Q: A serine on one helix of this target, a bacterial anti-sigma factor antagonist, is hydrogen-bonded to the CDR2 of a nanobody. How should I read comparisons among variants of that binder?

The target: MAELNIKERQAGDVVILDMGGRITIGEGSVTLRTAIRRLLEEGKKRILLNLAGVGYIDSSGIGELVSSYTAIGKEGGQLKLLNLTQKLQDLLAITKLLTVFDVYESETEALNSYK

The starting nanobody: EVQLVESGGGVVQPGGSLRLSCAASGFTFRDPIDYWYRQAAGIERELIASHFNTGSADYVDSVKGRFTISRDNSENTMYLQMNSLRAEDTGLYYCAKLYLVRNPVNPDVSNIIDVWGQGTLVTVSS

Predicted structure:
């Protein structure tokens, strides 16, 4: 069973990644990085991560979120987060990363933010 | 101006130990995450260890139990203690840090600065 699974959807020019499992050092972080790299190579620059199914994230996974954010930003795009669990929200708050990411609890609101 | 300088690399026999240092200079910014990467010849750079500024550390399975991150905040220095070294640990080791800086246009928002060292070479050979 894969540590992290990602299902891709498209809404207009926004790619939505529905994520499930764990984003951790090793396989989970590599899976996320590989998906983002591919989307950028395809010219996709508006990316929404749906994290409702992500039950655990470690320091490497947080770093991969930041690296993905930076990489997309360097291409003129926007990475946004949707549906943080309370545990993940607390982790981003204690690490001060809530001041970095745009976070939404509604897919509709998140999609409208790209307009 | 922020710079990272690695040191402590060298040649060591299998089973030996090395302690790498990563000294950061010229800054007082908060850094949420420290990293150690390594790169063997012809292979993509691999993240091997990461450390929250709050003390939590994570390691890939290949180094877990042998490598330990530590930090001395008073010296603005991070370390990687490498024990029980193997030939496959040979490579160029980089430290990296993520820094948060206040956005000059909107001070309620932080920007991310990604800083890398130049690397220090570790060779494990008999």
């Amino acid at each position: 069973m894969a540590e992290l699974n990602i299902k891709e959807r498209q809404a207009g020019d926004v790619v939505i990644l529905d994520m499930g499992g764990r984003i951790t050092i090793g396989e989970g972080s590599v899976t996320l990085r590989t998906a983002i790299r591919r989307l950028l190579e395809e010219g996709k620059k508006r990316i929404l991560l749906n994290l409702a199914g992500v039950g655990y994230i470690d320091s490497s996974g947080i770093g991969e979120l930041v690296s993905s954010y930076t990489a997309i930003g360097k291409e003129g795009g926007q990475l946004k987060l949707l549906n943080l669990t309370q545990k993940l929200q607390d982790l981003l708050a204690i690490t001060k990363l809530l001041t970095v990411f745009d976070v939404y609890e509604s897919e509709t609101e998140a999609l409208n933010s790209y307009k | 101006e922020v710079q990272l300088v690695e040191s402590g690399g060298g040649v060591v026999q299998p089973g030996g130990s090395l302690r790498l240092s990563c000294a950061a200079s010229g800054f007082t910014f908060r850094d949420p995450i420290d990293y150690w990467y390594r790169q063997a010849a012809g292979i993509e750079r691999e993240l091997i260890a990461s450390h929250f500024n709050t003390g939590s550390a994570d390691y890939v399975d290949s180094v877990k139990g042998r490598f330990t991150i530590s930090r001395d905040n008073s010296e603005n220095t991070m370390y990687l203690q490498m024990n029980s070294l193997r030939a496959e640990d040979t490579g160029l080791y980089y430290c990296a840090k993520l820094y948060l800086v206040r956005n000059p246009v909107n001070p309620d928002v932080s920007n991310i600065i990604d800083v890398w060292g130049q690397g220090t070479l570790v060779t494990v050979s008999s």

A: As predictions: every structure and outcome here is computed, and no binding has been measured. Numbering runs sequentially along each chain, not by an antibody scheme. Each design is compared with its parent, the best design so far.

Q: The binder's Ile112, in CDR3, rests against the target's Val66, Tyr69 and Val100. With valine in place of Ile112, would the binder hold on more firmly?

A: Yes, far more firmly in the prediction, and this design becomes the parent. Valine keeps Val66 and Val100 and trades Tyr69 for the target's Thr70. In CDR1, Arg30 now reaches the target's Lys96, and Pro32 its Leu97. The shorter side chain may let the whole binder settle better against the helices.

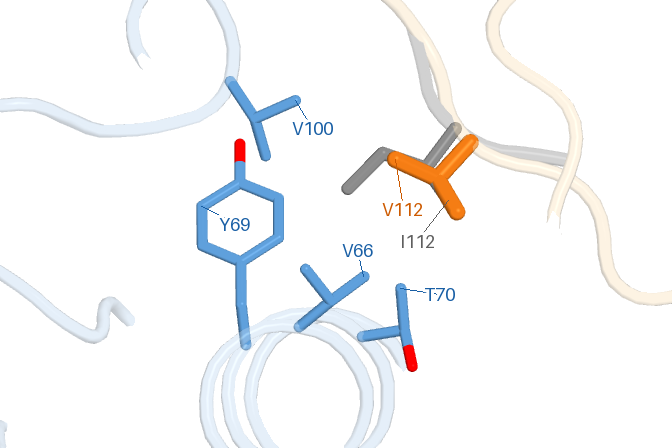
Valine (orange) in place of Ile112 (gray), with the target's Val66, Tyr69, Thr70 and Val100 in blue. These views use one predicted model apiece and draw its polar contacts as dashes; the description keeps to bonds found in a majority of the models.

Q: Val109 in CDR3 only grazes the target's Thr99. Is binding impaired by alanine in place of Val109?

A: Yes, predicted binding is impaired, so the parent stays. Alanine still grazes Thr99, but the binder's Val112 loses the target's Thr70. A larger side chain here may help position the loop.

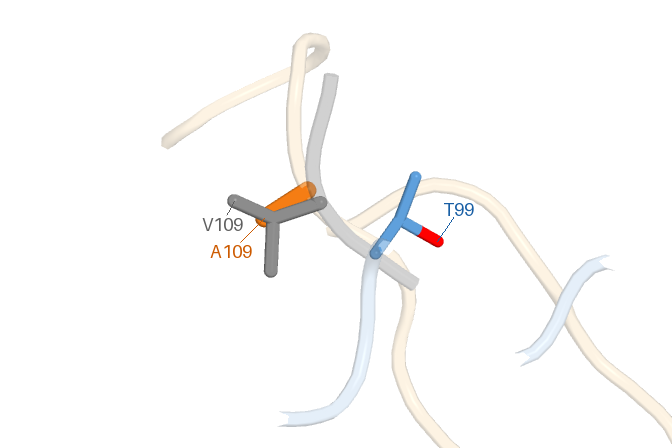
Alanine in place of Val109, beside the target's Thr99.

Q: The binder's Asp58, in CDR2, hydrogen-bonds to the side chain and backbone of the target's Ser59. It also touches the target's Ile25 and, despite their like charges, the target's own Asp58. Is lysine in place of the binder's Asp58 a neutral change?

A: No, it is predicted to be severely detrimental. The design has no reliable pose from which to read contacts. An opposite charge looks attractive on paper, but the long lysine probably cannot reproduce the close bonding to Ser59.

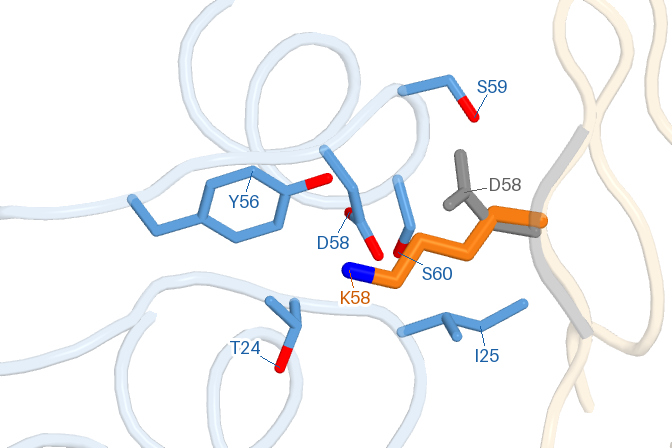
Lysine in place of Asp58, laid onto the parent's pose near the target's Ile25, Asp58 and Ser59.

Q: Phe52 in CDR2 nestles among the target's Asp58, Ser59, Ile62, Leu91 and Thr95. Does serine in place of Phe52 weaken or strengthen the grip?

A: It greatly weakens the modelled grip, and the binder cannot be placed with confidence. A small polar side chain presumably leaves the greasy surface around Ile62 and Leu91 uncovered.

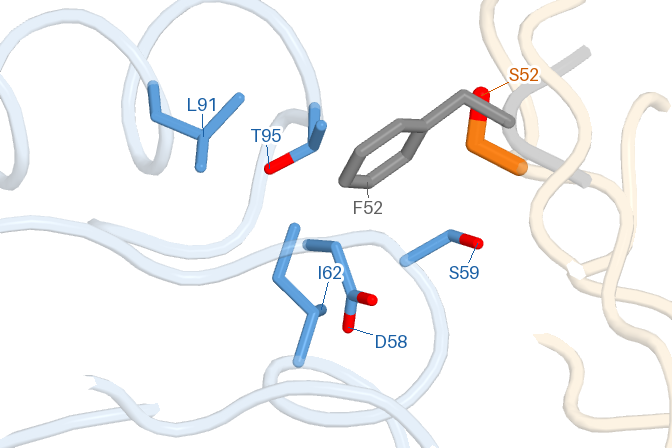
Serine in place of Phe52, with the target's Ile62, Leu91 and Thr95.

Q: Suppose the parent acquires tyrosine in place of Phe52, keeping a ring for that same patch. Which direction would binding move?

A: Downward, the prediction says, though less steeply than with serine. Tyrosine touches the target's Thr95 and hydrogen-bonds to its backbone, but gives up the rest of the patch. CDR1 loses the target's Lys96 and Leu97, and the binder's Ser110 loses its backbone bond to the target's Thr99. Accommodating the hydroxyl probably displaces the ring.

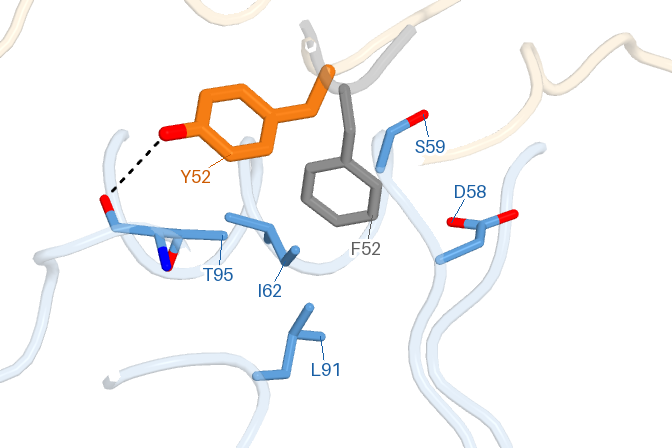
Tyrosine in place of Phe52, with the target's Ile62, Leu91 and Thr95.

Q: Ser50 in CDR2 hydrogen-bonds to the target's Ser59 through both side chain and backbone, and to the backbone of the target's Ser60. Which binds more tightly, the parent or a design with threonine in place of Ser50?

A: The parent is predicted to. Threonine touches both serines but retains only the side-chain bond to Ser59. Its extra methyl group may crowd a closely fitted polar junction.

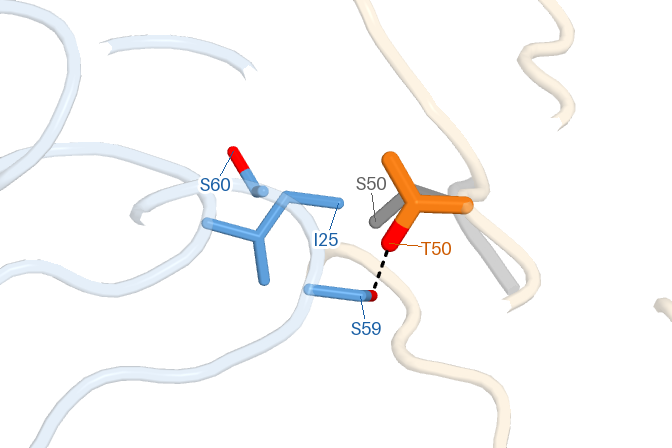
Threonine in place of Ser50, with the target's Ile25, Ser59 and Ser60.

Q: Thr54 in CDR2 makes no consistent contact with the target. Would valine in place of Thr54 give a firmer hold?

A: No, the computed hold is about as firm as before, and the parent stays. Valine just brushes the target's Ile94, apparently too lightly for the added hydrophobicity to matter.

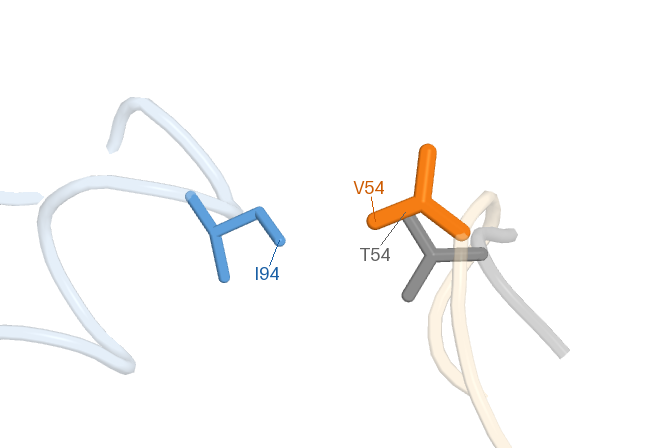
Valine in place of Thr54, near the target's Ile94.

Q: Tyr35 in CDR1 makes glancing contact with the target's Gly63. Does threonine in place of Tyr35 impair binding?

A: Yes, the prediction shows it impaired. Threonine has no lasting contact with the target, and the binder's Val112 loses the target's Thr70. Glycine leaves open space on a helix, which a ring may span better than a short side chain.

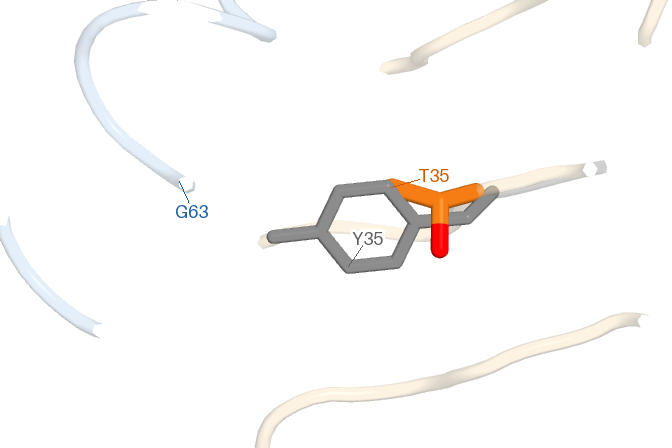
Threonine in place of Tyr35, near the target's Gly63.

Q: Back at the binder's Asp58, which bonds to the target's Ser59, is arginine in its place neutral for binding?

A: No, it is computed to be highly detrimental, with no dependable pose. Arginine, like lysine, is long and positive. The likely lesson is that fitting against Ser59 outweighs complementing the nearby negative charge.

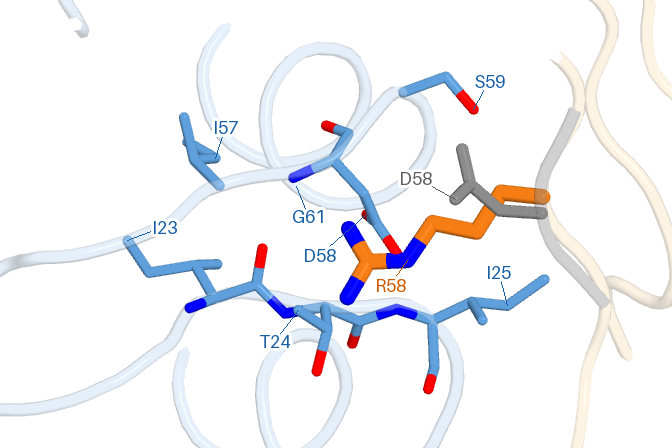
Arginine in place of Asp58, laid onto the parent's pose near the target's Ile25, Asp58 and Ser59.

Q: Leu100 in CDR3 lies against the target's Lys96 and Leu97. Would glutamate in place of Leu100 loosen or tighten the grip?

A: It loosens the predicted grip drastically, and no trustworthy pose emerges. Glutamate could in principle pair with Lys96, but the surroundings are largely nonpolar, and stripping water from a carboxylate there is probably too costly.

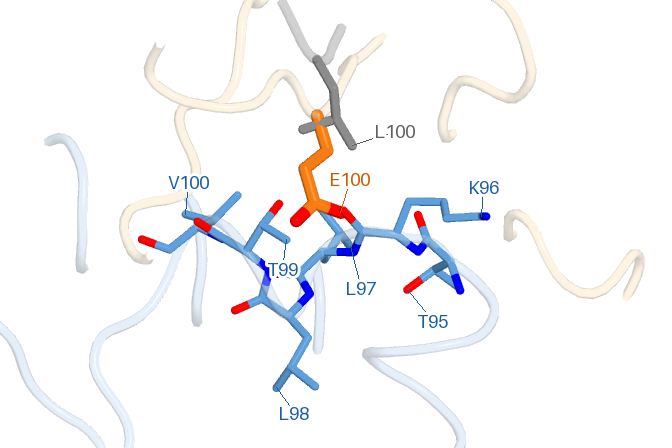
Glutamate in place of Leu100, laid onto the parent's pose near the target's Lys96, Leu97 and Val100.

Q: If proline stands in place of the binder's Phe52, whose ring covers the target's Ile62 and Leu91, which way does binding go?

A: Far downward in the prediction, which leaves the binder's placement uncertain. Proline lacks the aromatic surface and may also distort the CDR2 backbone.

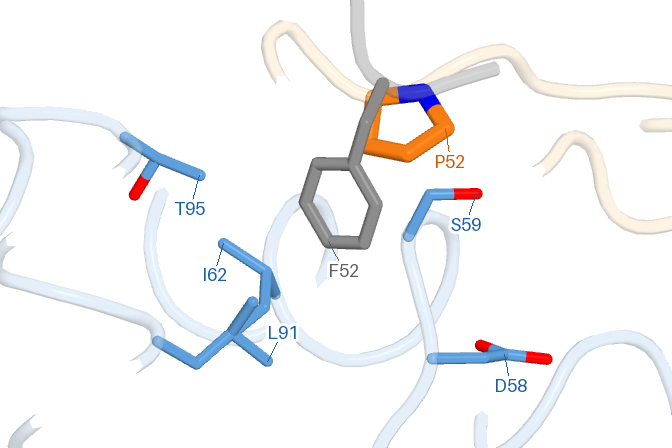
Proline in place of Phe52, laid onto the parent's pose near the target's Ile62, Leu91 and Thr95.

Q: Ile113 in CDR3 has no regular partner on the target. Compare the parent with a design carrying alanine in place of Ile113: which binds more tightly?

A: The parent, as modelled. Alanine has no partner either, yet the binder's Leu100 loses the target's Leu97, and its Ser110 loses the hydrogen bonds to the target's Thr99. Ile113 may brace CDR3 from within.

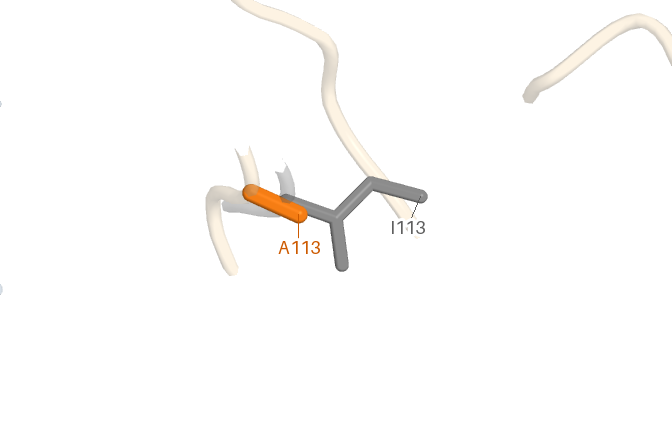
Alanine in place of Ile113, with no target residue near enough to draw.

Q: Tyr59 in CDR2 skims the target's Ile25, as Val109 in CDR3 skims its Thr99. With phenylalanine in place of Tyr59 and lysine in place of Val109, would the binder hold more firmly?

A: Yes, it is predicted to, and both mutations pass into the new parent. Phe59 still only skims Ile25, while Lys109 forms a salt bridge with the target's Asp102 and a hydrogen bond to the backbone of its Phe101. These bonds offer a plausible explanation, but neither mutation appears alone, so the credit cannot be assigned.

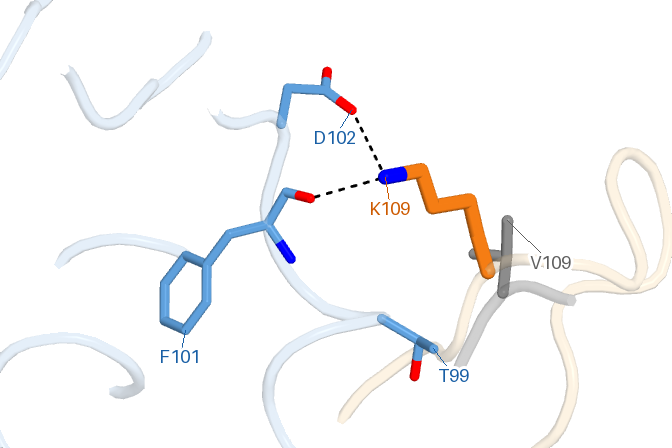
Lysine in place of Val109, with the target's Thr99, Phe101 and Asp102.

Q: Pro32 in CDR1 leans on the target's Leu97. Is binding impaired by isoleucine in place of Pro32?

A: Not at all; predicted binding is enhanced, and this design becomes the parent. Isoleucine keeps Leu97 and adds the target's Thr95, although the binder's Leu100 loses Leu97 and its Ser50 sits less snugly against the target's Ser59. The larger branched side chain probably covers this nonpolar patch better.

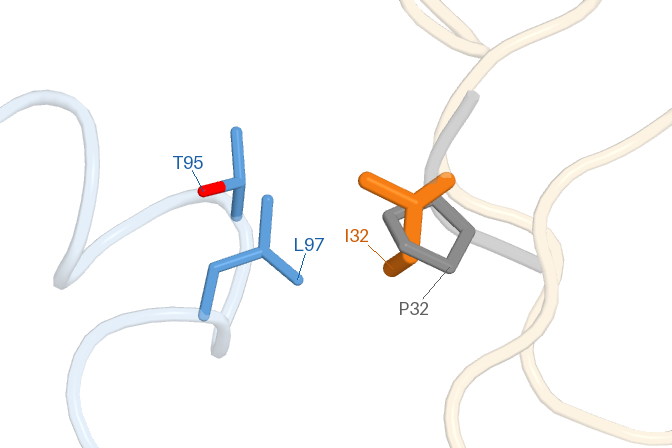
Isoleucine in place of Pro32, with the target's Thr95 and Leu97.

Q: Arg30 in CDR1 lies against the target's Lys96, positive beside positive. Is glutamine in place of Arg30 a neutral change?

A: Yes, neutral in the prediction, so arginine stays. Glutamine keeps the contact and hydrogen-bonds to Lys96. Water may already screen the repulsion, leaving little to gain.

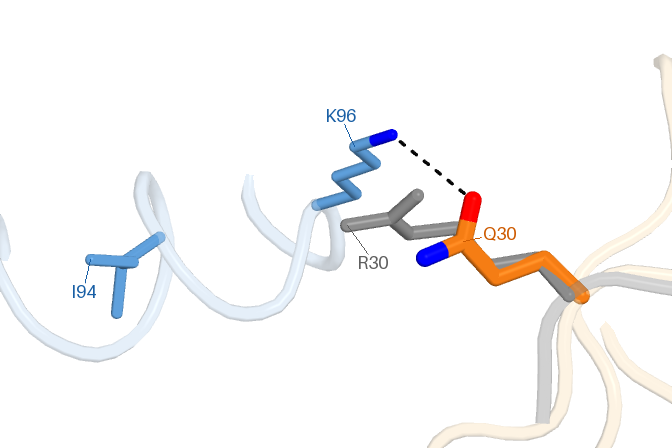
Glutamine in place of Arg30, with the target's Ile94 and Lys96.

Q: Ser110 in CDR3 sits against the target's Thr99, bonding through its side chain and also backbone to backbone. Does tyrosine in place of Ser110 weaken or strengthen the grip?

A: It weakens the computed grip. Tyrosine still touches Thr99, but the hydrogen bonds go, as do the links from the binder's Lys109 to the target's Phe101 and Asp102. The binder's Arg30 gains a bond to the backbone of the target's Ile94, evidently too little to compensate. The bulky ring probably pushes this stretch of CDR3 away.

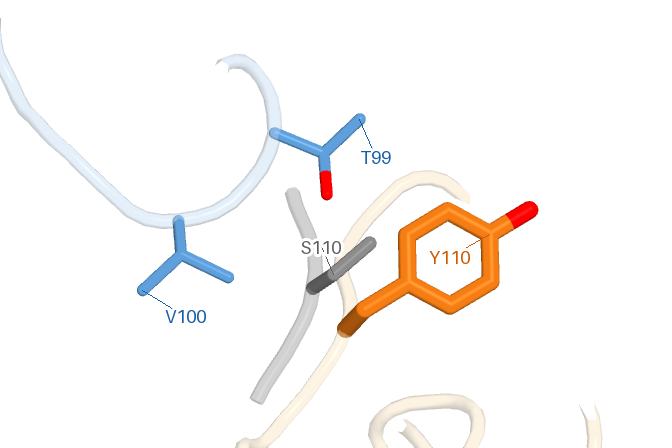
Tyrosine in place of Ser110, with the target's Thr99 and Val100.

Q: The binder's Asp58 still bonds to the target's Ser59, beside the target's Asp58. With asparagine in its place, where would binding move?

A: Probably nowhere; predicted binding stays flat, and the parent is kept. Asparagine touches the target's Ile25 and Asp58 without the repulsion, and bonds to the side chain of Ser59 but not its backbone. The binder's Ile32 loses the target's Leu97, and its Lys109 loses the bond to the target's Phe101. Set beside lysine and arginine, this suggests that compact size and hydrogen bonding matter more than negative charge.

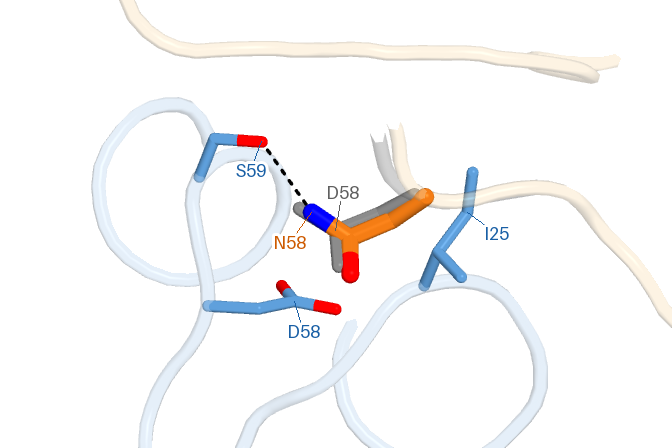
Asparagine in place of Asp58, with the target's Ile25, Asp58 and Ser59.

Q: The binder's Tyr35 touches the target's Gly63 only lightly. Which binds more tightly, a design with tryptophan in place of Tyr35, or the parent?

A: The parent is expected to. Tryptophan makes fuller contact with Gly63, and the binder's Ser50 closes up against the target's Ser59, so the contacts do not explain the decline.

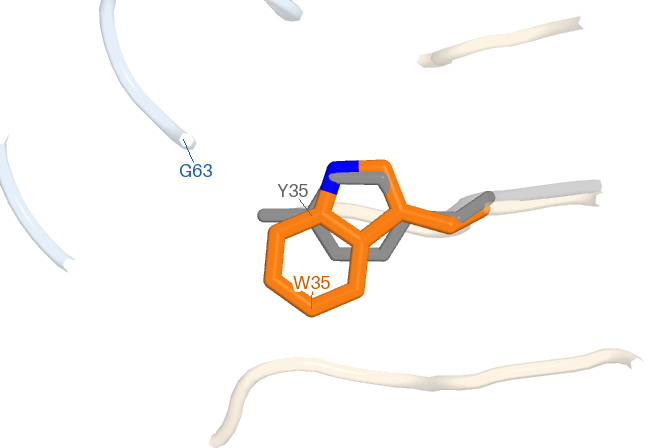
Tryptophan in place of Tyr35, near the target's Gly63.

Q: Which design ranks highest overall?

A: The one with isoleucine in place of Pro32, phenylalanine in place of Tyr59, lysine in place of Val109 and valine in place of Ile112. It is predicted to bind far better than the start, with a confidently modelled interface.

Its sequence: EVQLVESGGGVVQPGGSLRLSCAASGFTFRDIIDYWYRQAAGIERELIASHFNTGSADFVDSVKGRFTISRDNSENTMYLQMNSLRAEDTGLYYCAKLYLVRNPVNPDKSNVIDVWGQGTLVTVSS

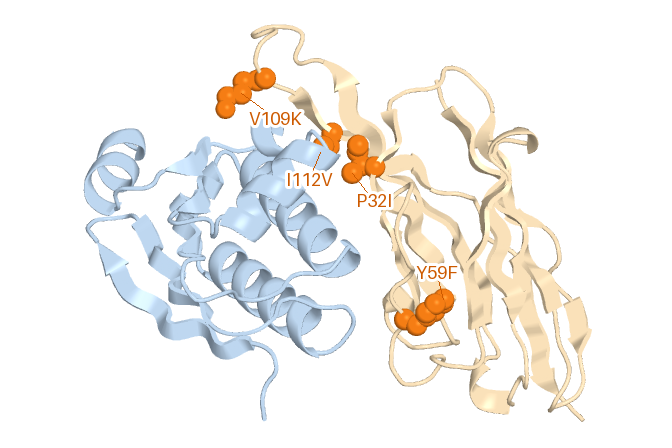
The whole final complex, with the target pale blue, the binder pale orange and the side chains that differ from the start as orange spheres.

Q: What does this target want from a binder?

A: Around the target's Ser59, the predictions favor compact hydrogen-bonding side chains: serine at binder position 50, and aspartate or asparagine at 58. They favor phenylalanine at 52 against the target's Ile62 and Leu91. Aliphatic side chains suit the neighbouring surfaces: isoleucine at 32 for the target's Thr95 and Leu97, leucine at 100 beside its Lys96, and valine at 112 for its Val66.

They also favor a small serine at binder position 110, bonded to the target's Thr99, and lysine at 109 reaching the target's Asp102, though that lysine is seen only together with the binder's Phe59. The binder's Tyr35 and Ile113 are worth keeping despite little direct contact, while positions 30 and 54 tolerate the mutations tried.

The predictions disfavor long positive side chains at binder position 58, glutamate at 100, added bulk at 50 or 110, alanine at 109, and even an extra hydroxyl on the ring at 52. On this surface, a charge match seems useful only where the side chain also fits.